Student: The target is a Bacteroidota helix-turn-helix transcriptional regulator: MKTSLSNELSNREIEILALVSMGLFDQEIAKQNFLSPHTVRQHLKNIYKKIGVRNRVEASLKYLFFFQPVSIYGTA

The starting binder is an antibody Fv: VH: QVQLKESGPDLVQPSQTLSLTCTVSGFSLTNNVVHWVRQPPGKGLEWVGTLILKGNTDYNSALKSRLSISRDTSKNQVFLKLSSLETEDTAMYYCTRLSFDRESGGVISYWGQGTSVTVSS VL: DIQMTQTTSSLSASLGDRVTFSCRASQDVYDELNWYQQKPDGTVKLLIFYASILLSGVPSRFSGSGSGTDYSLTIANLEQEDFATYFCQQVASSPLTFGSGTKLEIK

Computed backbone of the complex, before any changes:
């Protein structure tokens, strides 16, 4: 399962995806990284295409599955 | 269980500083975003500001000169301070977050119950 | 600042009806548009994320649509718990502005 994300994405793209998975909106990611919101949206469009997802929810879940072990606190 | 709970004084005077606390449980603040939203009586919702990662913040420009949002990660608390209070700052104040949950495969949003603040002489 | 307009302040409908709420932004918000439900007791829930994505636990009778500046929330087959106030919010640009809300009342 840890196979394709780190090979398909640049370090910058992985950083942006991590922030998406933490619940930041595009303009918040822009502020955190000294980018414009337009640039963030372009990065996300490219990231979604590279990892085969349709939206930020799917992207976030794919990131969490790849980079974060199952939580000991559970969601139940 | 994830919860957010707002607390603070219910009555304050104009020109004073409002200090509210959002106490979170069931998650760590280190990797999570918390928003503050308020609602004046009989009116709509207004975004106040957001605590983002590493203590960075984003403030509503209309409030920015009077507003400070901060945190204490060891106590799982987020703080809102609003100085130079006006009667127009009377509102219900909420803290809220959303998360992406691996196990349920979706987005979950959490809201506190809100705390009522009246600014009156 | 981006202004969010919900021109209808209230709607009346019966159980089982289909209703649509409208929200217009003063400029493109790039689908970064959320929908919230506020019950009469003040409880607020996020229903729709990024224009069309339902949150976990939101019934499938709710749906969101739109793009650019024009967005809609639709509730099919209205149930008793759906009588509430609905707000849109853009999250594309700070400040993260809400619409003024539309109250759904029982007819």
């Amino acid at each position: 399962m840890k196979t394709s994300l780190s090979n398909e994405l640049s370090n910058r793209e992985i950083e942006i995806l991590a922030l998406v998975s933490m619940g930041l909106f595009d303009q918040e990611i822009a502020k955190q990284n000294f980018l414009s919101p337009h640039t963030v949206r372009q990065h996300l469009k490219n990231i979604y295409k590279k990892i085969g997802v349709r939206n930020r929810v799917e992207a976030s879940l794919k990131y969490l599955f790849f980079f974060q072990p199952v939580s000991i606190y559970g969601t139940a | 269980q994830v919860q957010l709970k707002e607390s603070g004084p219910d009555l304050v005077q104009p020109s004073q500083t409002l200090s509210l606390t959002c106490t979170v449980s069931g998650f760590s603040l280190t990797n999570n975003v918390v928003h503050w939203v308020r609602q004046p009586p009989g009116k709509g919702l207004e975004w106040v500001g957001t605590l983002i990662l590493k203590g960075n913040t984003d403030y509503n420009s209309a409030l920015k000169s009077r507003l400070s949002i901060s945190r204490d990660t060891s106590k799982n608390q987020v703080f809102l301070k609003l100085s130079s209070l006006e009667t127009e700052d009377t509102a219900m104040y909420y803290c809220t977050r959303l998360s992406f949950d691996r196990e349920s495969g979706g987005v979950i949003s959490y809201w506190g119950q809100g705390t009522s603040v009246t600014v009156s002489s | 600042d981006i202004q969010m307009t919900q021109t209808t302040s209230s709607l009346s409908a019966s159980l089982g009806d289909r209703v649509t709420f409208s929200c217009r932004a003063s400029q493109d918000v790039y689908d970064e548009l959320n929908w919230y439900q506020q019950k009469p007791d003040g409880t607020v829930k996020l229903l729709i994320f990024y224009a069309s994505i339902l949150l976990s636990g939101v019934p499938s009778r709710f749906s969101g649509s739109g793009s650019g500046t024009d967005y809609s929330l639709t509730i099919a087959n209205l149930e008793q718990e759906d009588f509430a106030t609905y707000f849109c919010q853009q999250v594309a640009s700070s400040p993260l502005t809400f619409g003024s809300g539309t109250k759904l009342e029982i007819k």

How does it sit?

Tutor: Numbering each chain sequentially, heavy H35 and L98 and light V91 and L96 surround target F25. Heavy F100 lies against target S21, V57 and S60, while light F49 and Y50 meet target R56. All structures and outcomes here are computed predictions about the interface, not measurements.

Student: The first candidate puts heavy L98I and F100I at two of those sites. Upgrade or downgrade?

Tutor: A large predicted downgrade. No reliable pose emerges, so poor fit of the beta-branched isoleucines is only a guess.

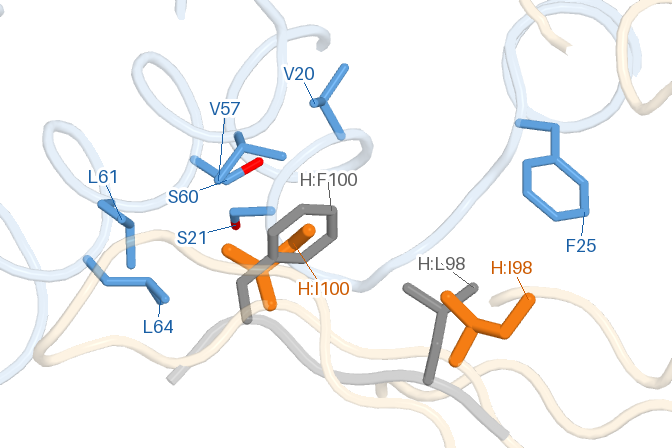
Heavy L98I and F100I overlaid on the earlier pose near target F25 and V57, with old side chains gray, new ones orange and the target blue. Here and below, any dashes link polar atoms that lie close in one sampled model; only those that persist from model to model count as bonds in the text.

Student: Heavy R102 touches target F65, P69, V70 and the Q68 backbone; light L96 touches target F25. Would heavy R102L with light L96Y hurt?

Tutor: No, it should help, and this becomes the baseline. Heavy L102 settles against target L61, L64 and F65, while light Y96 keeps target F25 and hydrogen-bonds to E28. Either the hydrophobic match or the added bond could contribute.

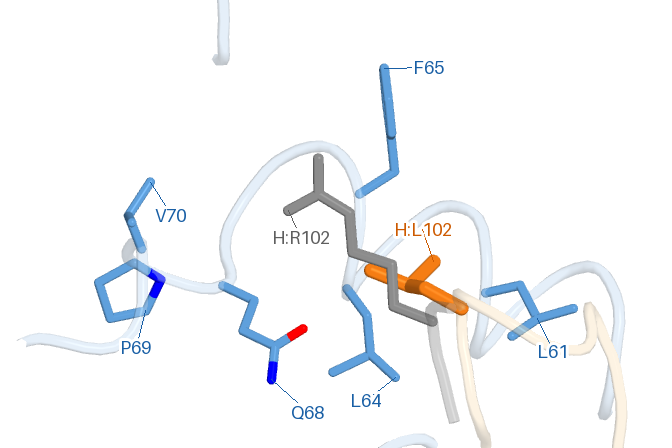
Heavy R102L beside target L61, L64 and F65.

Student: Judge heavy L102R, on that hydrophobic patch, with heavy V107A, whose valine meets target V57. Does binding drop?

Tutor: No, predicted binding holds steady, and the baseline stays. Arginine still reaches target F65, while alanine only grazes V57. These sites seem to allow some latitude.

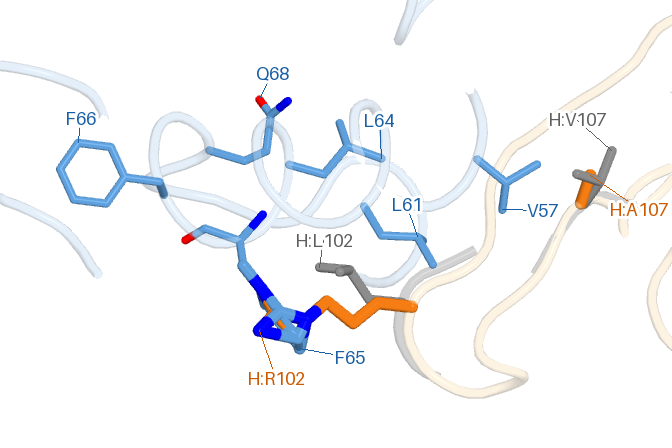
Heavy L102R and V107A near target V57 and F65.

Student: Heavy T50 skims target E28, which light Y96 bonds to. Do heavy T50V and light Y96W reduce affinity?

Tutor: Yes, they reduce predicted affinity. Valine stays peripheral, and tryptophan covers target F25 and E28 without the bond. Losing the hydroxyl may matter, although heavy H35 now bonds to target E28 instead.

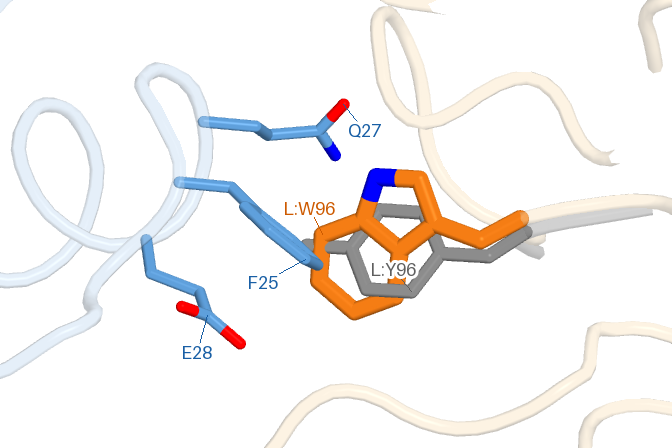
Light Y96W beside target F25 and E28.

Student: Heavy N56 and light S93 hydrogen-bond to target Q32 and Q27, respectively. Do N56Q and S93Q make a weaker binder?

Tutor: Not weaker, just about equivalent in the prediction, so neither is kept. Both glutamines merely brush the target, suggesting those bonds add little.

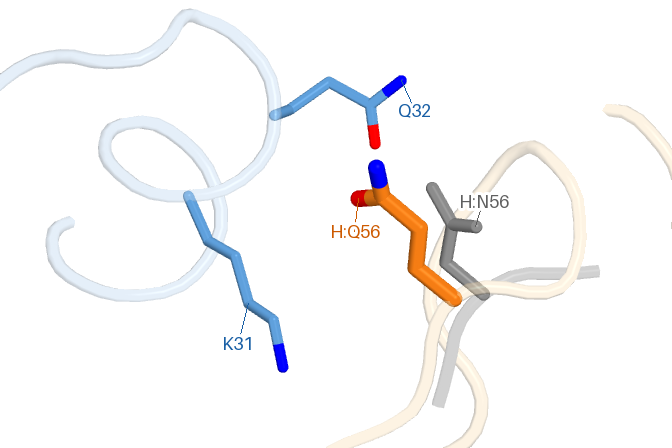
Heavy N56Q near target K31 and Q32.

Student: Heavy D101 grazes target L61, and light Y50 rests on target F25 and R56. With heavy D101S and light Y50D, is the complex more or less stable?

Tutor: More stable, as modelled, and both join the baseline. Light D50 and E32 now form salt bridges with target R56, which heavy F100 also contacts. Charge pairing is a plausible reason, but the serine, though still hardly touching, may contribute too.

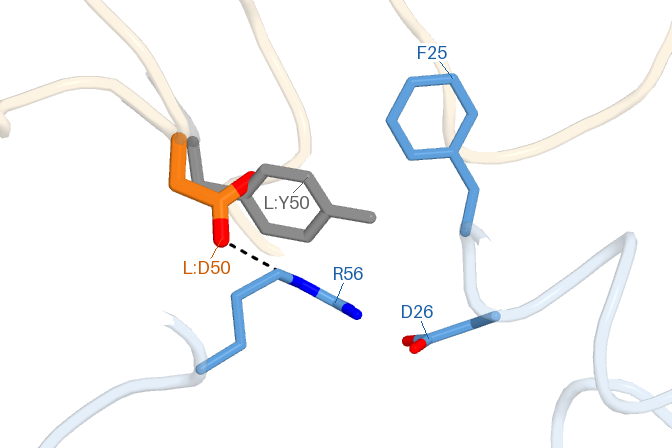
Light Y50D beside target F25, D26 and R56.

Student: Next come heavy L102Y, on the hydrophobic patch, and light S94Y, where serine brushes target Q27. Upgrade or downgrade?

Tutor: A predicted downgrade. Heavy Y102 bonds to the target L61 backbone but loses target L64, and light Y94 leans on target Q27. The bulky rings may fit less comfortably despite their new contacts.

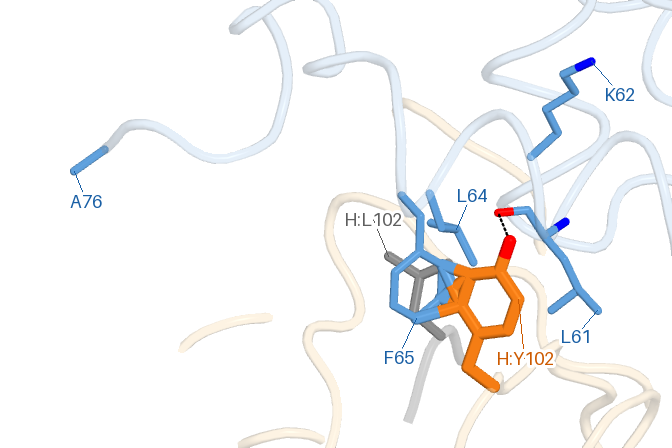
Heavy L102Y near target L61, L64 and F65.

Student: Light V91 contacts target F25, and light S93 now only skims target Q27. Are V91A and S93G likely to hurt?

Tutor: Yes, they are expected to. The contact partners stay the same, leaving the cause unclear. Alanine may bury less of the ring, or glycine may loosen the loop.

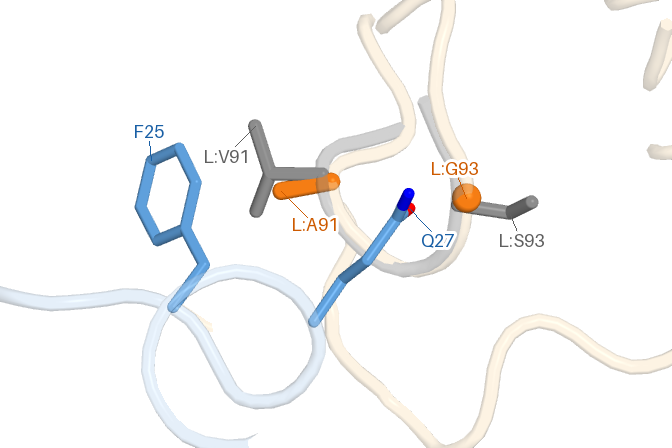
Light V91A and S93G beside target F25 and Q27.

Student: Heavy L53 touches target L24, and heavy F100 spans target S21, R56, V57 and S60. Does binding drop with L53R and F100Q?

Tutor: Yes, predicted binding drops. Arginine adds target L19 and M22, but glutamine gives up R56 and V57 while gaining a backbone bond to S21. Lost aromatic packing may outweigh those gains.

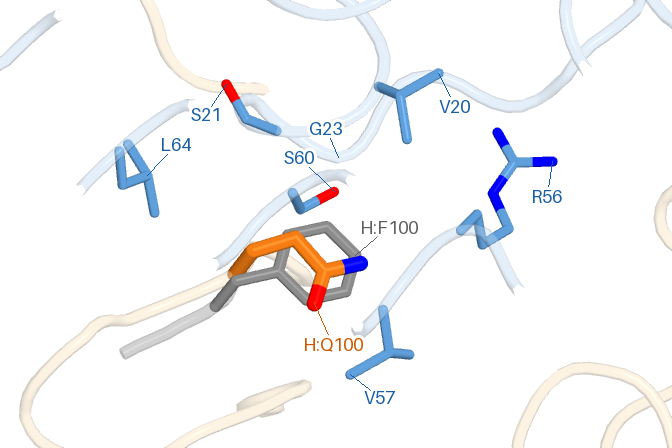
Heavy F100Q near target S21, R56, V57 and S60.

Student: Take heavy L53F, again at target L24, with light F49T, whose framework phenylalanine covers target R56 and V57. Is affinity reduced?

Tutor: Yes, computed affinity falls. Heavy F53 also reaches target L19 and M22, but threonine scarcely meets V57, and light D50 loses its salt bridge. Weaker support around target R56 is a likely cost.

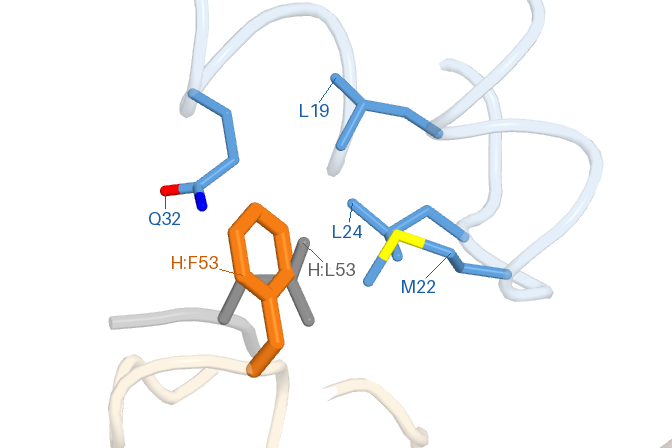
Heavy L53F beside target L19, M22 and L24.

Student: Light E32 bridges to target R41 and R56 and bonds to the D26 backbone, close to that residue's like charge. Light S93 grazes target Q27. Do E32N and S93Q weaken the binder?

Tutor: It is predicted to be about equivalent, so the baseline stands. Asparagine hydrogen-bonds to target D26, and glutamine stays marginal. Relief from repulsion may offset the lost salt bridges.

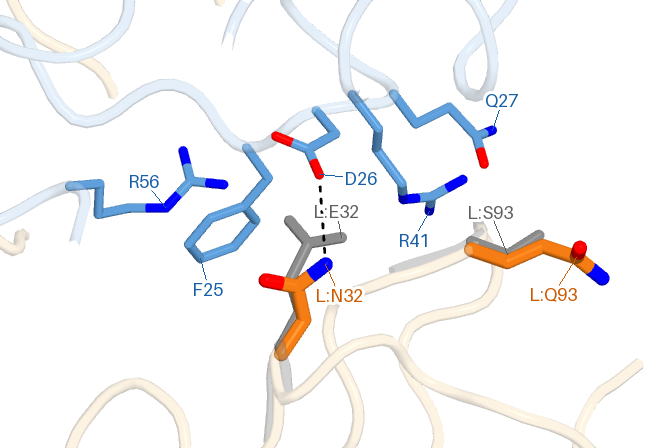
Light E32N and S93Q near target D26, Q27, R41 and R56.

Student: Heavy S28 has no lasting target contact, and heavy S101 skims target L61. Would S28Y and S101L leave the complex more or less stable?

Tutor: Less stable, by prediction. Neither gains a contact, and heavy I52 slips off target L24. The contacts offer no clear explanation.

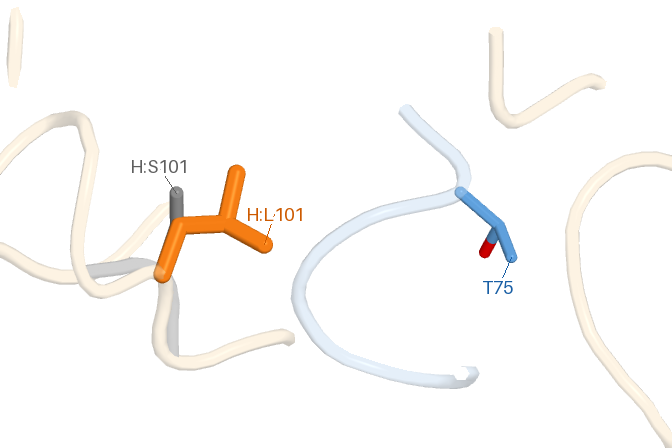
Heavy S101L with target T75.

Student: Light S94 brushes target Q27, while light Y96 holds target F25 and E28. Is S94W with Y96N an upgrade or a downgrade?

Tutor: A steep predicted downgrade. Both new residues hydrogen-bond to target Q27, but light position 96 abandons its former partners. Extra polar bonds apparently cannot replace packing against target F25.

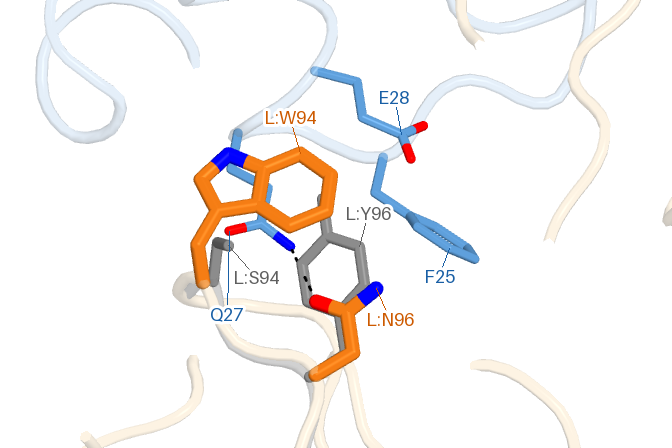
Light S94W and Y96N beside target F25, Q27 and E28.

Student: Light F49 covers target R56 and V57, and light I53 meets target N55 and V57. Would F49E with I53V harm the interaction?

Tutor: Yes, the predicted harm is large. Valine keeps both partners, while glutamate trades the ring's packing for a salt bridge to target R56. With light E32 and D50 already nearby, another acid is probably a poor exchange for a hydrophobic surface.

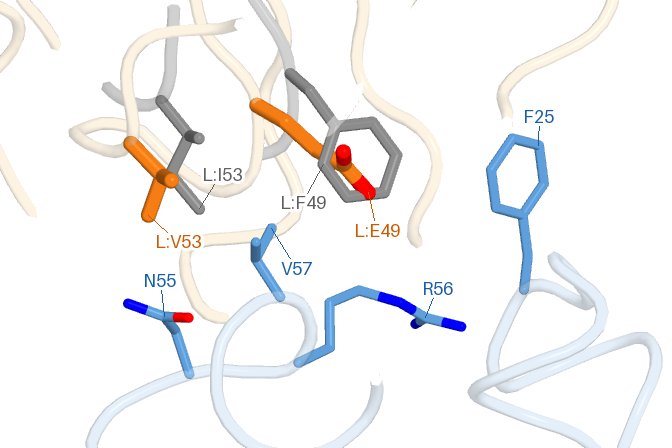
Light F49E and I53V near target N55, R56 and V57.

Student: Light D50 pairs with target R56, and light Y96 bonds to target E28. Judge the reversions D50Y and Y96L: does binding drop?

Tutor: No, modelled binding holds about steady, and the baseline stays. Tyrosine contacts target F25 and hydrogen-bonds to R56, while leucine retains F25. Packing may compensate for the lost polar contacts, which cautions against crediting the earlier gains to the light mutations alone.

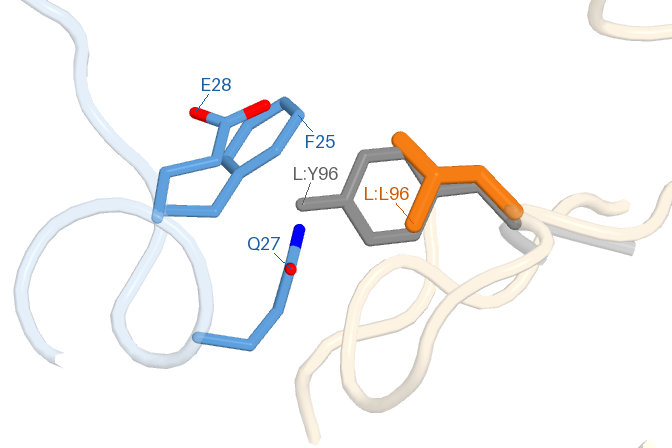
Light Y96L beside target F25, Q27 and E28.

Student: Which design comes out best overall?

Tutor: The one carrying heavy D101S and R102L with light Y50D and L96Y. It has a confidently modelled interface and is predicted to bind far better than the start: VH: QVQLKESGPDLVQPSQTLSLTCTVSGFSLTNNVVHWVRQPPGKGLEWVGTLILKGNTDYNSALKSRLSISRDTSKNQVFLKLSSLETEDTAMYYCTRLSFSLESGGVISYWGQGTSVTVSS VL: DIQMTQTTSSLSASLGDRVTFSCRASQDVYDELNWYQQKPDGTVKLLIFDASILLSGVPSRFSGSGSGTDYSLTIANLEQEDFATYFCQQVASSPYTFGSGTKLEIK

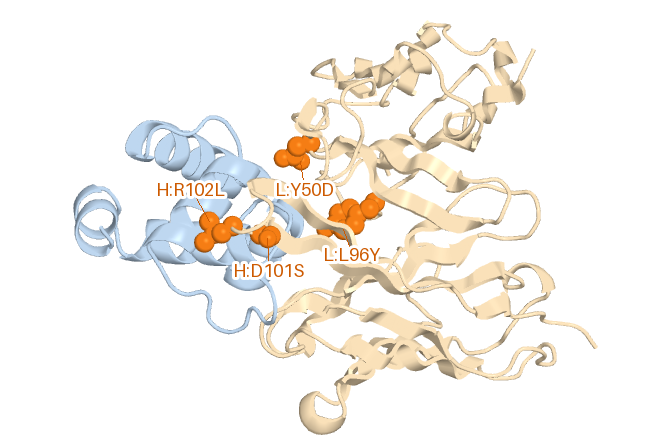
The final complex, with the target pale blue, the binder pale orange and the mutated side chains as orange spheres.

Student: So what does this target want from a binder?

Tutor: The predictions favor hydrophobic cover around target F25, R56 and V57: phenylalanine at heavy 100 and light 49, valine at light 91, and tyrosine or leucine at light 96. Light 50 can engage target R56 through aspartate or tyrosine. Leucine at heavy 102 suits target L61, L64 and F65, though arginine can be tolerated, and a small serine is favored at heavy 101.

Because the mutations come in pairs, these individual preferences remain inferences. The predictions argue against trading central packing for salt bridges or hydrogen bonds, and against adding bulk at heavy 101, heavy 102 or light 94.